Biochemist: A phenylalanine stands out in this helical site, among aliphatic and charged side chains. What are the sequences?

The target, a ComFB family late competence development protein from Bacillota: MYKLNNIMEQMVLRAIDEVADEQQFCNCPRCRLDIAALALNKLPPRYAVTSRGEAYSRTDCLELQKNLDIISVIFEAIKIVQRKPRHGG

The starting minibinder: QSPEKIMAIIIISERIQQNLEKIEELRRRKEESGKEDDDADFAIETHQLKVSFLRKKLQKVKN

Predicted complex (target, then binder):
């Protein structure tokens, strides 16, 4: 069974958690998704066809620049959400 | 020595250096102005996050 996925979703969510190791901000479930939504709306989608149960994983050098771009967008989104958090929503 | 591993180390190391140079440039800009510069502070923090990611990536490639 094949599925069409926007792999940018996994990359953004993973990057938010990695930035949380370095920066203080609210990463509760609501704030995390608010940050992810802002970031995803500013980033081009990356669709791929995957098998059911398969996680997309790329670690080559071509992904390096994409991860750096994601970090910039996520940090911007963190500052936006941090000003008006929607905890408990 | 895999050629792919050596190339990855070079590329990641160059990206680290590029980000460190941007941090130094921004710090010089702040020193020369003598004023608080929130845009420079934000850019410095962004480059620092990129350096942290790159250093983690470099360690994984070396291992």
């Amino acid at each position: 069974m094949y599925k069409l996925n926007n792999i940018m979703e996994q990359m953004v969510l993973r990057a938010i958690d990695e930035v949380a190791d370095e920066q203080q901000f609210c990463n509760c479930p609501r704030c995390r998704l608010d940050i992810a939504a802002l970031a995803l709306n500013k980033l081009p989608p990356r669709y791929a066809v995957t098998s059911r149960g398969e996680a997309y994983s790329r670690t080559d050098c071509l992904e390096l620049q994409k991860n750096l771009d994601i970090i910039s967008v996520i940090f911007e989104a963190i500052k936006i959400v941090q000003r008006k958090p929607r905890h408990g929503g | 020595q895999s050629p792919e591993k050596i190339m990855a180390i070079i590329i990641i190391s160059e990206r680290i250096q590029q980000n460190l140079e941007k941090i130094e440039e921004l710090r010089r800009r702040k020193e020369e102005s003598g004023k608080e510069d929130d845009d420079a502070d934000f850019a410095i923090e962004t480059h620092q996050l990129k350096v942290s990611f790159l250093r983690k990536k470099l360690q994984k490639v070396k291992n």

Structural biologist: That is the target's F75. The binder's second helix lies against it, while its first reaches the target's C61 and Q65. Every structure and binding outcome here is predicted, not measured.

Biochemist: Each step alters the parent sequence, the best binder so far. Binder L49, in the second helix, touches target V19, E22, Q23, I71 and F75. Does L49I retain its binding?

Structural biologist: It falls far short in the prediction. Isoleucine keeps those contacts except E22, and binder K56 gains a salt bridge to target D21. Branching near the backbone may fit poorly here.

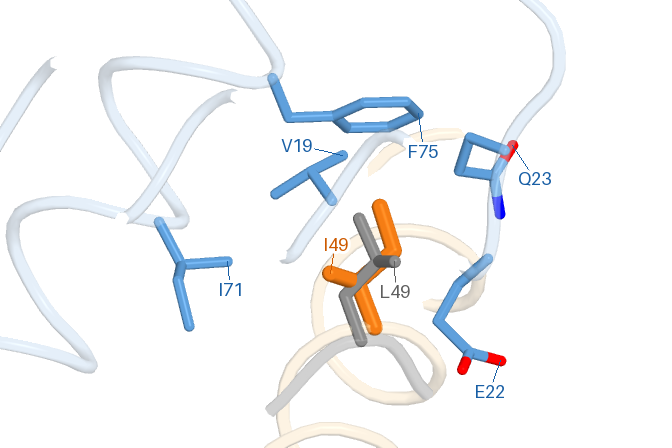
L49I, with the old side chain gray, the new one orange, and target V19, E22, Q23, I71 and F75 blue. Throughout, dashed lines are the polar contacts of just the one model drawn; only those that persist from model to model count as bonds in the text.

Biochemist: Binder K50 rests on target L68 and hydrogen-bonds to S72. What does K50R do to binding?

Structural biologist: Predicted binding increases, so K50R carries forward. Arginine hydrogen-bonds to S72, including its backbone, lies against F75 and forms a salt bridge with E76, probably helped by its broad, charged tip. The interface also shifts, putting binder L49 against target F75 and K79.

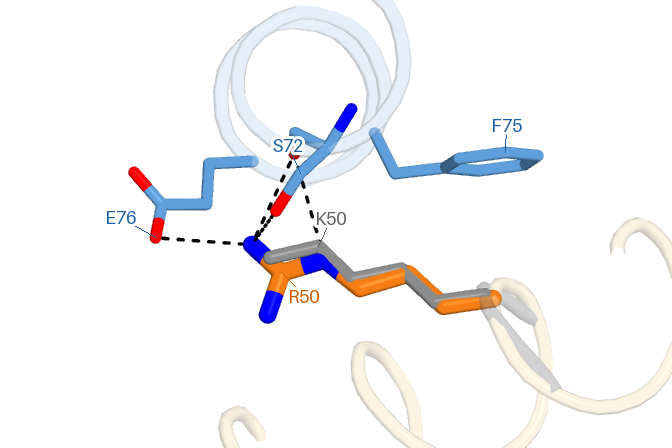
K50R by target S72, F75 and E76, with the old binder overlaid on the new pose.

Biochemist: Binder N19, in the first helix, has no stable target contact. Does N19H bind more tightly or more loosely?

Structural biologist: Far more loosely, as modelled, with no reliable placement. The contacts don't explain why.

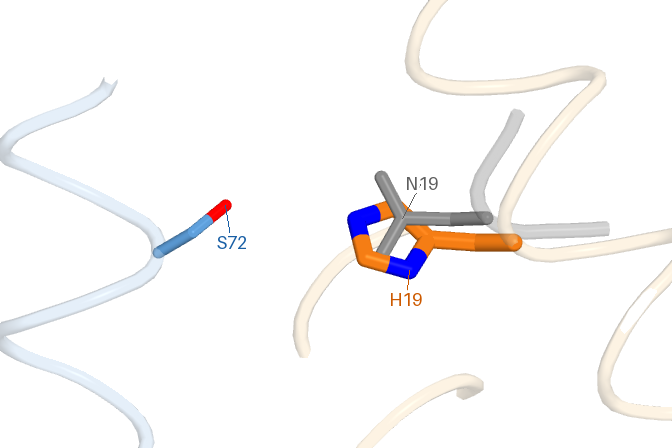
N19H near target S72.

Biochemist: Binder I12 grazes target L64 and L68, F42 touches K79 and R83, and L49 meets F75 and K79. Do I12T, F42L and L49V together compromise recognition?

Structural biologist: Yes, predicted recognition suffers severely, and the pose becomes uncertain. All three shrink hydrophobic side chains, which may cost packing, but none is isolated.

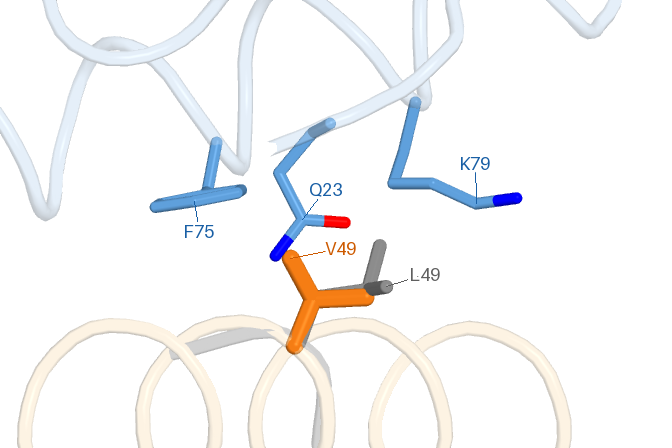
L49V overlaid on the parent pose, by target Q23, F75 and K79.

Biochemist: Binder A8 brushes target L64. R15 hydrogen-bonds to Q65, touches L68 and pairs with D69, while R50 holds S72, F75 and E76. Do A8R, R15Y and R50W make a better binder?

Structural biologist: A much worse one is predicted, with no dependable pose. Losing both arginines' salt bridges could contribute, as could the added bulk.

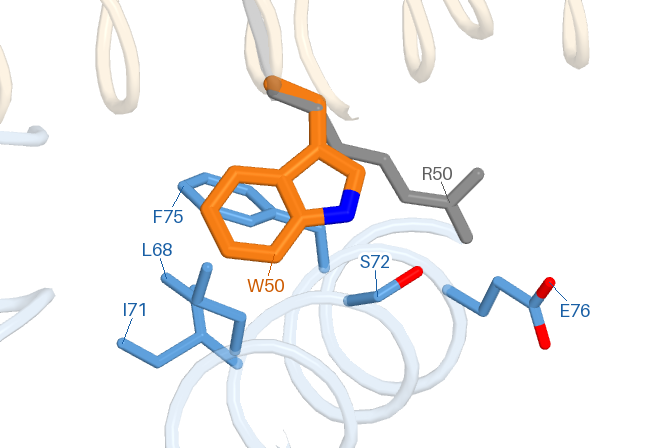
R50W overlaid on the parent pose, by target S72, F75 and E76.

Biochemist: Binder K35 sits in a loop without steady contact, L49 touches target F75 and K79, and R50 engages S72, F75 and E76. Will K35G, L49D and R50I engage the target more strongly?

Structural biologist: Yes, more strongly by prediction, and this becomes the parent sequence. D49 keeps F75 and forms a salt bridge with K79, I50 rests on S72 and F75, and G35 makes no steady contact. Charge pairing beside nonpolar packing may outweigh the lost arginine bonds, though the credit can't be divided.

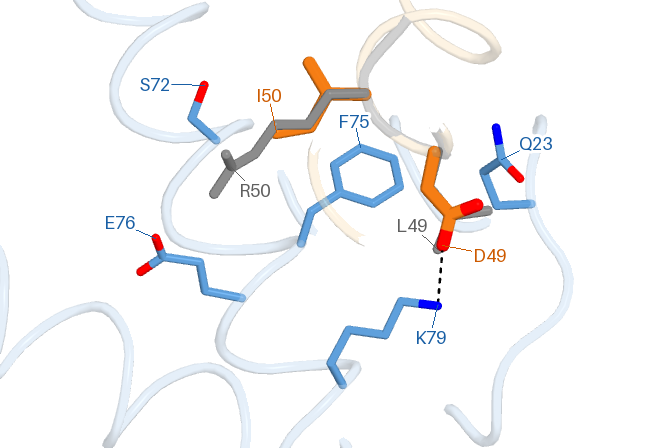
R50I and L49D by target S72, F75, E76 and K79.

Biochemist: Binder R15 meets target Q65, L68 and D69, D49 meets F75 and K79, and L54 skims L68. Do R15E, D49T and L54F match the parent sequence?

Structural biologist: They fall short in the model. F54 lies against L68 and I71, but T49 loses the K79 salt bridge, and E15 puts negative charge near D69. Binder K56 also loses its hydrogen bond to target E22's backbone. The polar losses probably outweigh the added packing.

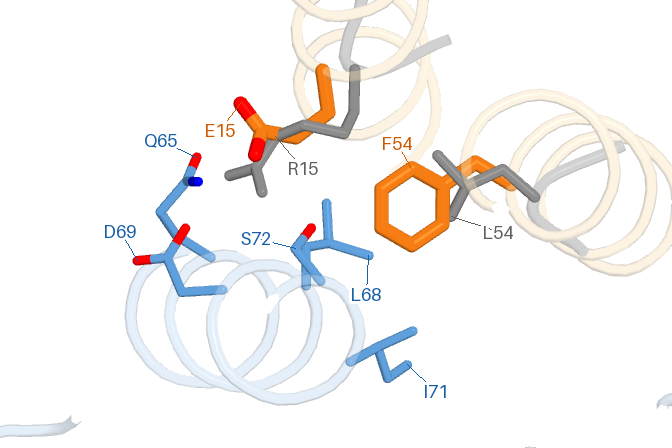
R15E and L54F by target Q65, L68, D69 and I71.

Biochemist: Binder D49 pairs with target K79, I50 touches S72 and F75, and K60, in the second helix, pairs with E22. How do D49E, I50R and K60Q affect binding?

Structural biologist: Predicted binding decreases sharply, leaving no trustworthy pose. Arginine at 50 helps in an earlier setting, so its value may depend on its neighbors. The longer acid or the loss of K60's charge could equally be responsible.

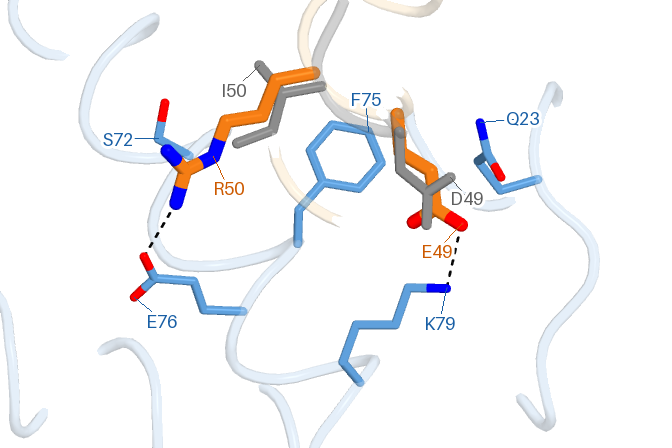
D49E and I50R by target S72, F75, E76 and K79.

Biochemist: Binder E45 forms a salt bridge with target K79, I50 touches S72 and F75, and F53 nestles among E18, V19, E22, I71 and F75. Is binding tighter with E45L, I50V and F53H?

Structural biologist: It is predicted to be far looser, and the placement is doubtful. Plausibly, the smaller, more polar histidine suits that greasy patch poorly, but an acid and some packing bulk disappear too.

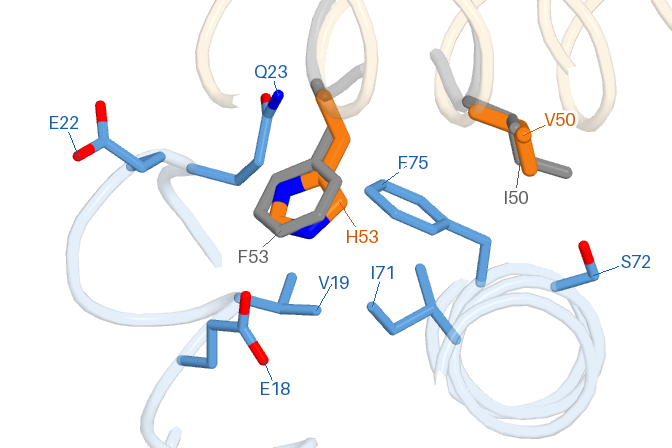
F53H and I50V overlaid on the parent pose, by target V19, I71, S72 and F75.

Biochemist: Binder Q1, at the chain's tip, has no lasting contact. Does Q1N compromise recognition?

Structural biologist: No, predicted recognition is essentially unaffected. Asparagine also stays clear of the target, and the parent sequence stands.

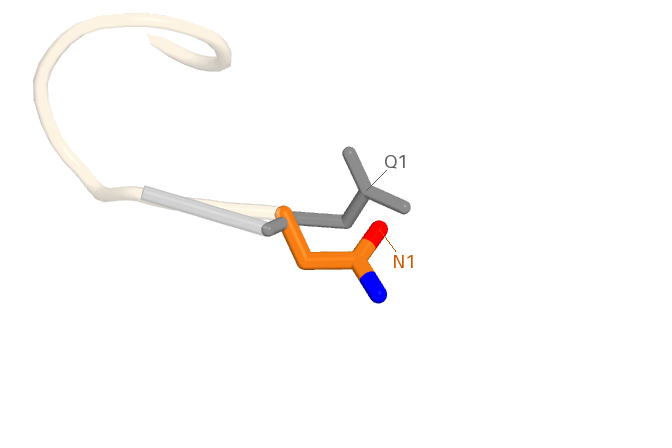
Q1N, with no target residue close enough to draw.

Biochemist: Binder E45 pairs with target K79, I50 contacts S72 and F75, and K60 pairs with E22. Do E45R, I50Y and K60Y give a better or worse binder?

Structural biologist: A far worse one, computationally, with no credible pose. Arginine could repel K79, tyrosine might crowd position 50, and position 60 loses its charge.

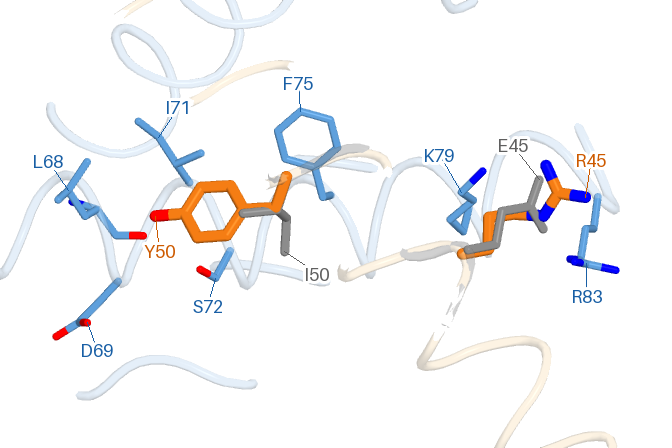
I50Y and E45R overlaid on the parent pose, by target S72, F75, K79 and R83.

Biochemist: Binder D49 touches target F75 and pairs with K79. Will D49Y alone engage more strongly?

Structural biologist: No, less strongly in the prediction. Tyrosine touches both residues but forms no salt bridge, suggesting that charge matters more than bulk here in this parent sequence.

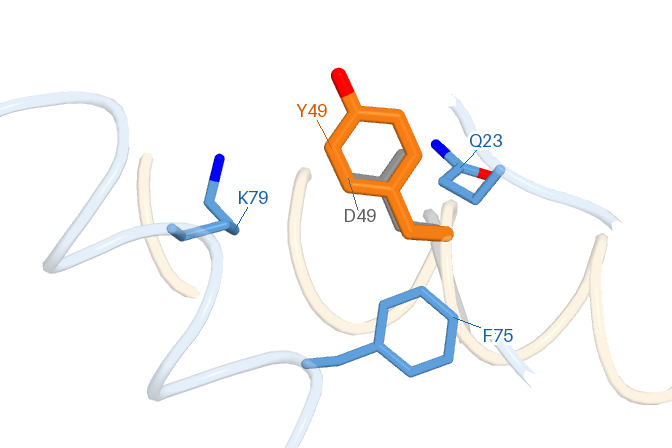
D49Y by target Q23, F75 and K79.

Biochemist: Binder A8 grazes target L64, I11 lies on C61, L64 and Q65, and F42 touches K79 and R83. Do A8E, I11A and F42L retain binding?

Structural biologist: They retain about the same predicted binding and aren't kept. E8 rests on L64, A11 only brushes Q65 and L68, and L42 keeps K79. Binder R15 gains a hydrogen bond to target L68's backbone, and binder K57 moves from L68 to I71. Gains may offset losses.

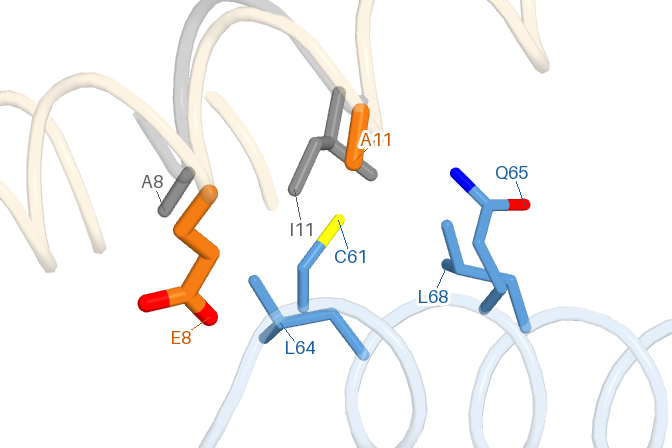
I11A and A8E by target C61, L64, Q65 and L68.

Biochemist: Binder K60 forms a salt bridge with target E22. What is the effect of K60R?

Structural biologist: Computed binding is about unchanged, so lysine stays. Arginine keeps the bridge and adds packing against E22, suggesting either positive residue serves.

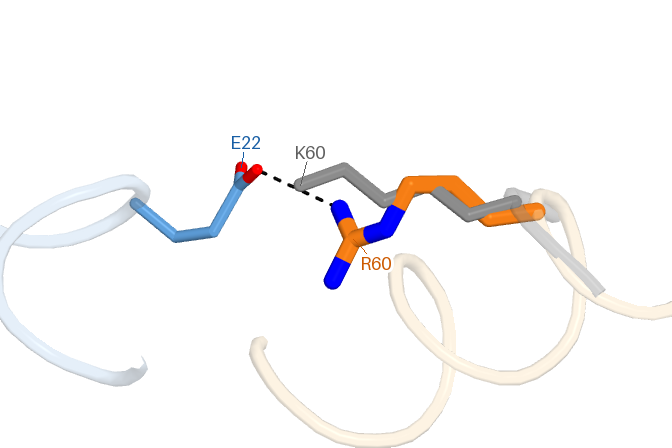
K60R by target E22.

Biochemist: Binder S33, in the first helix, lacks steady contact. Does S33A tighten or loosen binding?

Structural biologist: Neither; it is expected to bind about as well. Alanine is also away from the interface and isn't adopted.

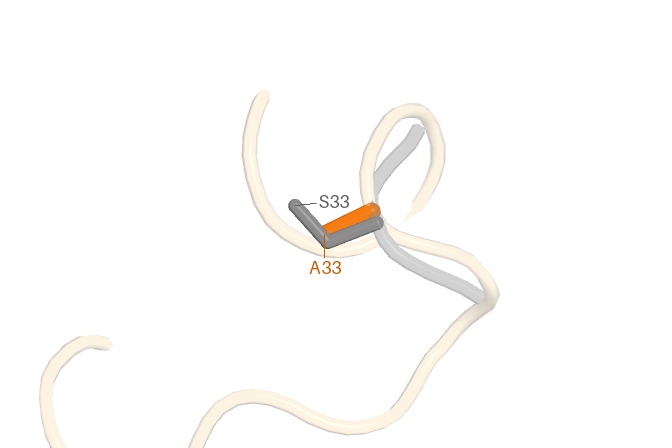
S33A, with no target residue near enough to show.

Biochemist: Binder I11 touches target C61, L64 and Q65, R15 engages Q65, L68 and D69, and F42 meets K79 and R83. Do I11V, R15I and F42Q compromise recognition?

Structural biologist: Yes, severely in the prediction, and the pose is unresolved. Positions 11 and 42 tolerate smaller residues in another combination, so I suspect the loss of R15's polar bonds, though this step doesn't isolate it.

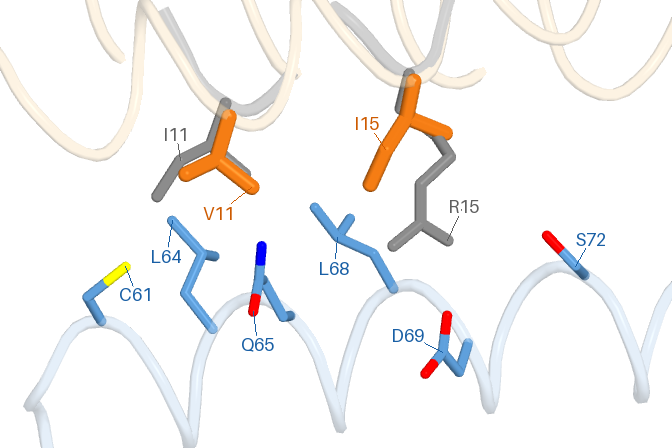
I11V and R15I by target C61, L64, Q65, L68 and D69.

Biochemist: Binder E36, in the loop, has no persistent contact. Does E36K make a better binder?

Structural biologist: It stays comparable in the model and isn't kept. Lysine finds no steady partner either, which probably explains why reversing the charge matters little.

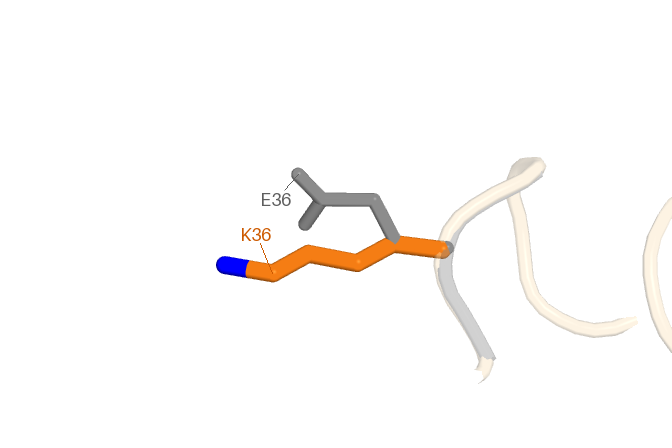
E36K, with no target residue close enough to appear.

Biochemist: Which design is best overall?

Structural biologist: The one carrying K35G, L49D and K50I relative to the start. It is predicted to bind better than the starting design, with a confidently modelled interface.

Its sequence: QSPEKIMAIIIISERIQQNLEKIEELRRRKEESGGEDDDADFAIETHQDIVSFLRKKLQKVKN

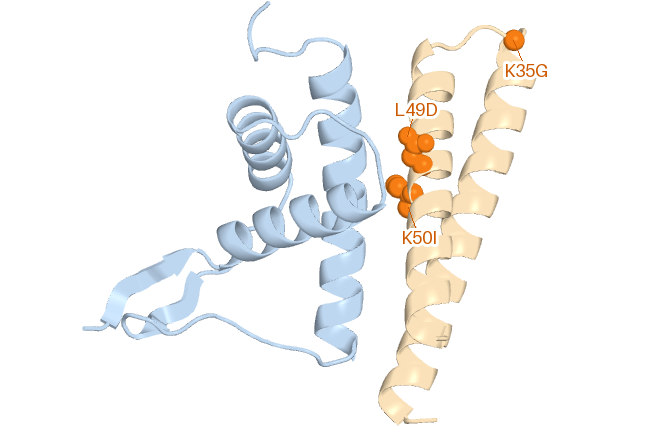
The final complex, with the target pale blue, the binder pale orange and side chains differing from the start as orange spheres.

Biochemist: What does this target want from a binder?

Structural biologist: The predictions favor a nonpolar center bordered by matched charges. Binder I50 and F53 cover target F75, with F53 also reaching V19 and I71. Acids at binder 45 and 49 pair with target K79, binder R15 holds target Q65 and D69, and binder K57 and a positive residue at 60 meet target E18 and E22. Much of that rests on combined replacements or modelled contacts, with the acid at 49 best supported individually.

Binder 11 and 42 allow some variation, and the replacements at 1, 33 and 36 are neutral. The predictions disfavor tyrosine at 49, isoleucine there in the starting design, histidine at 19, and combinations that remove R15, put large aromatics at 50 or break the salt bridges.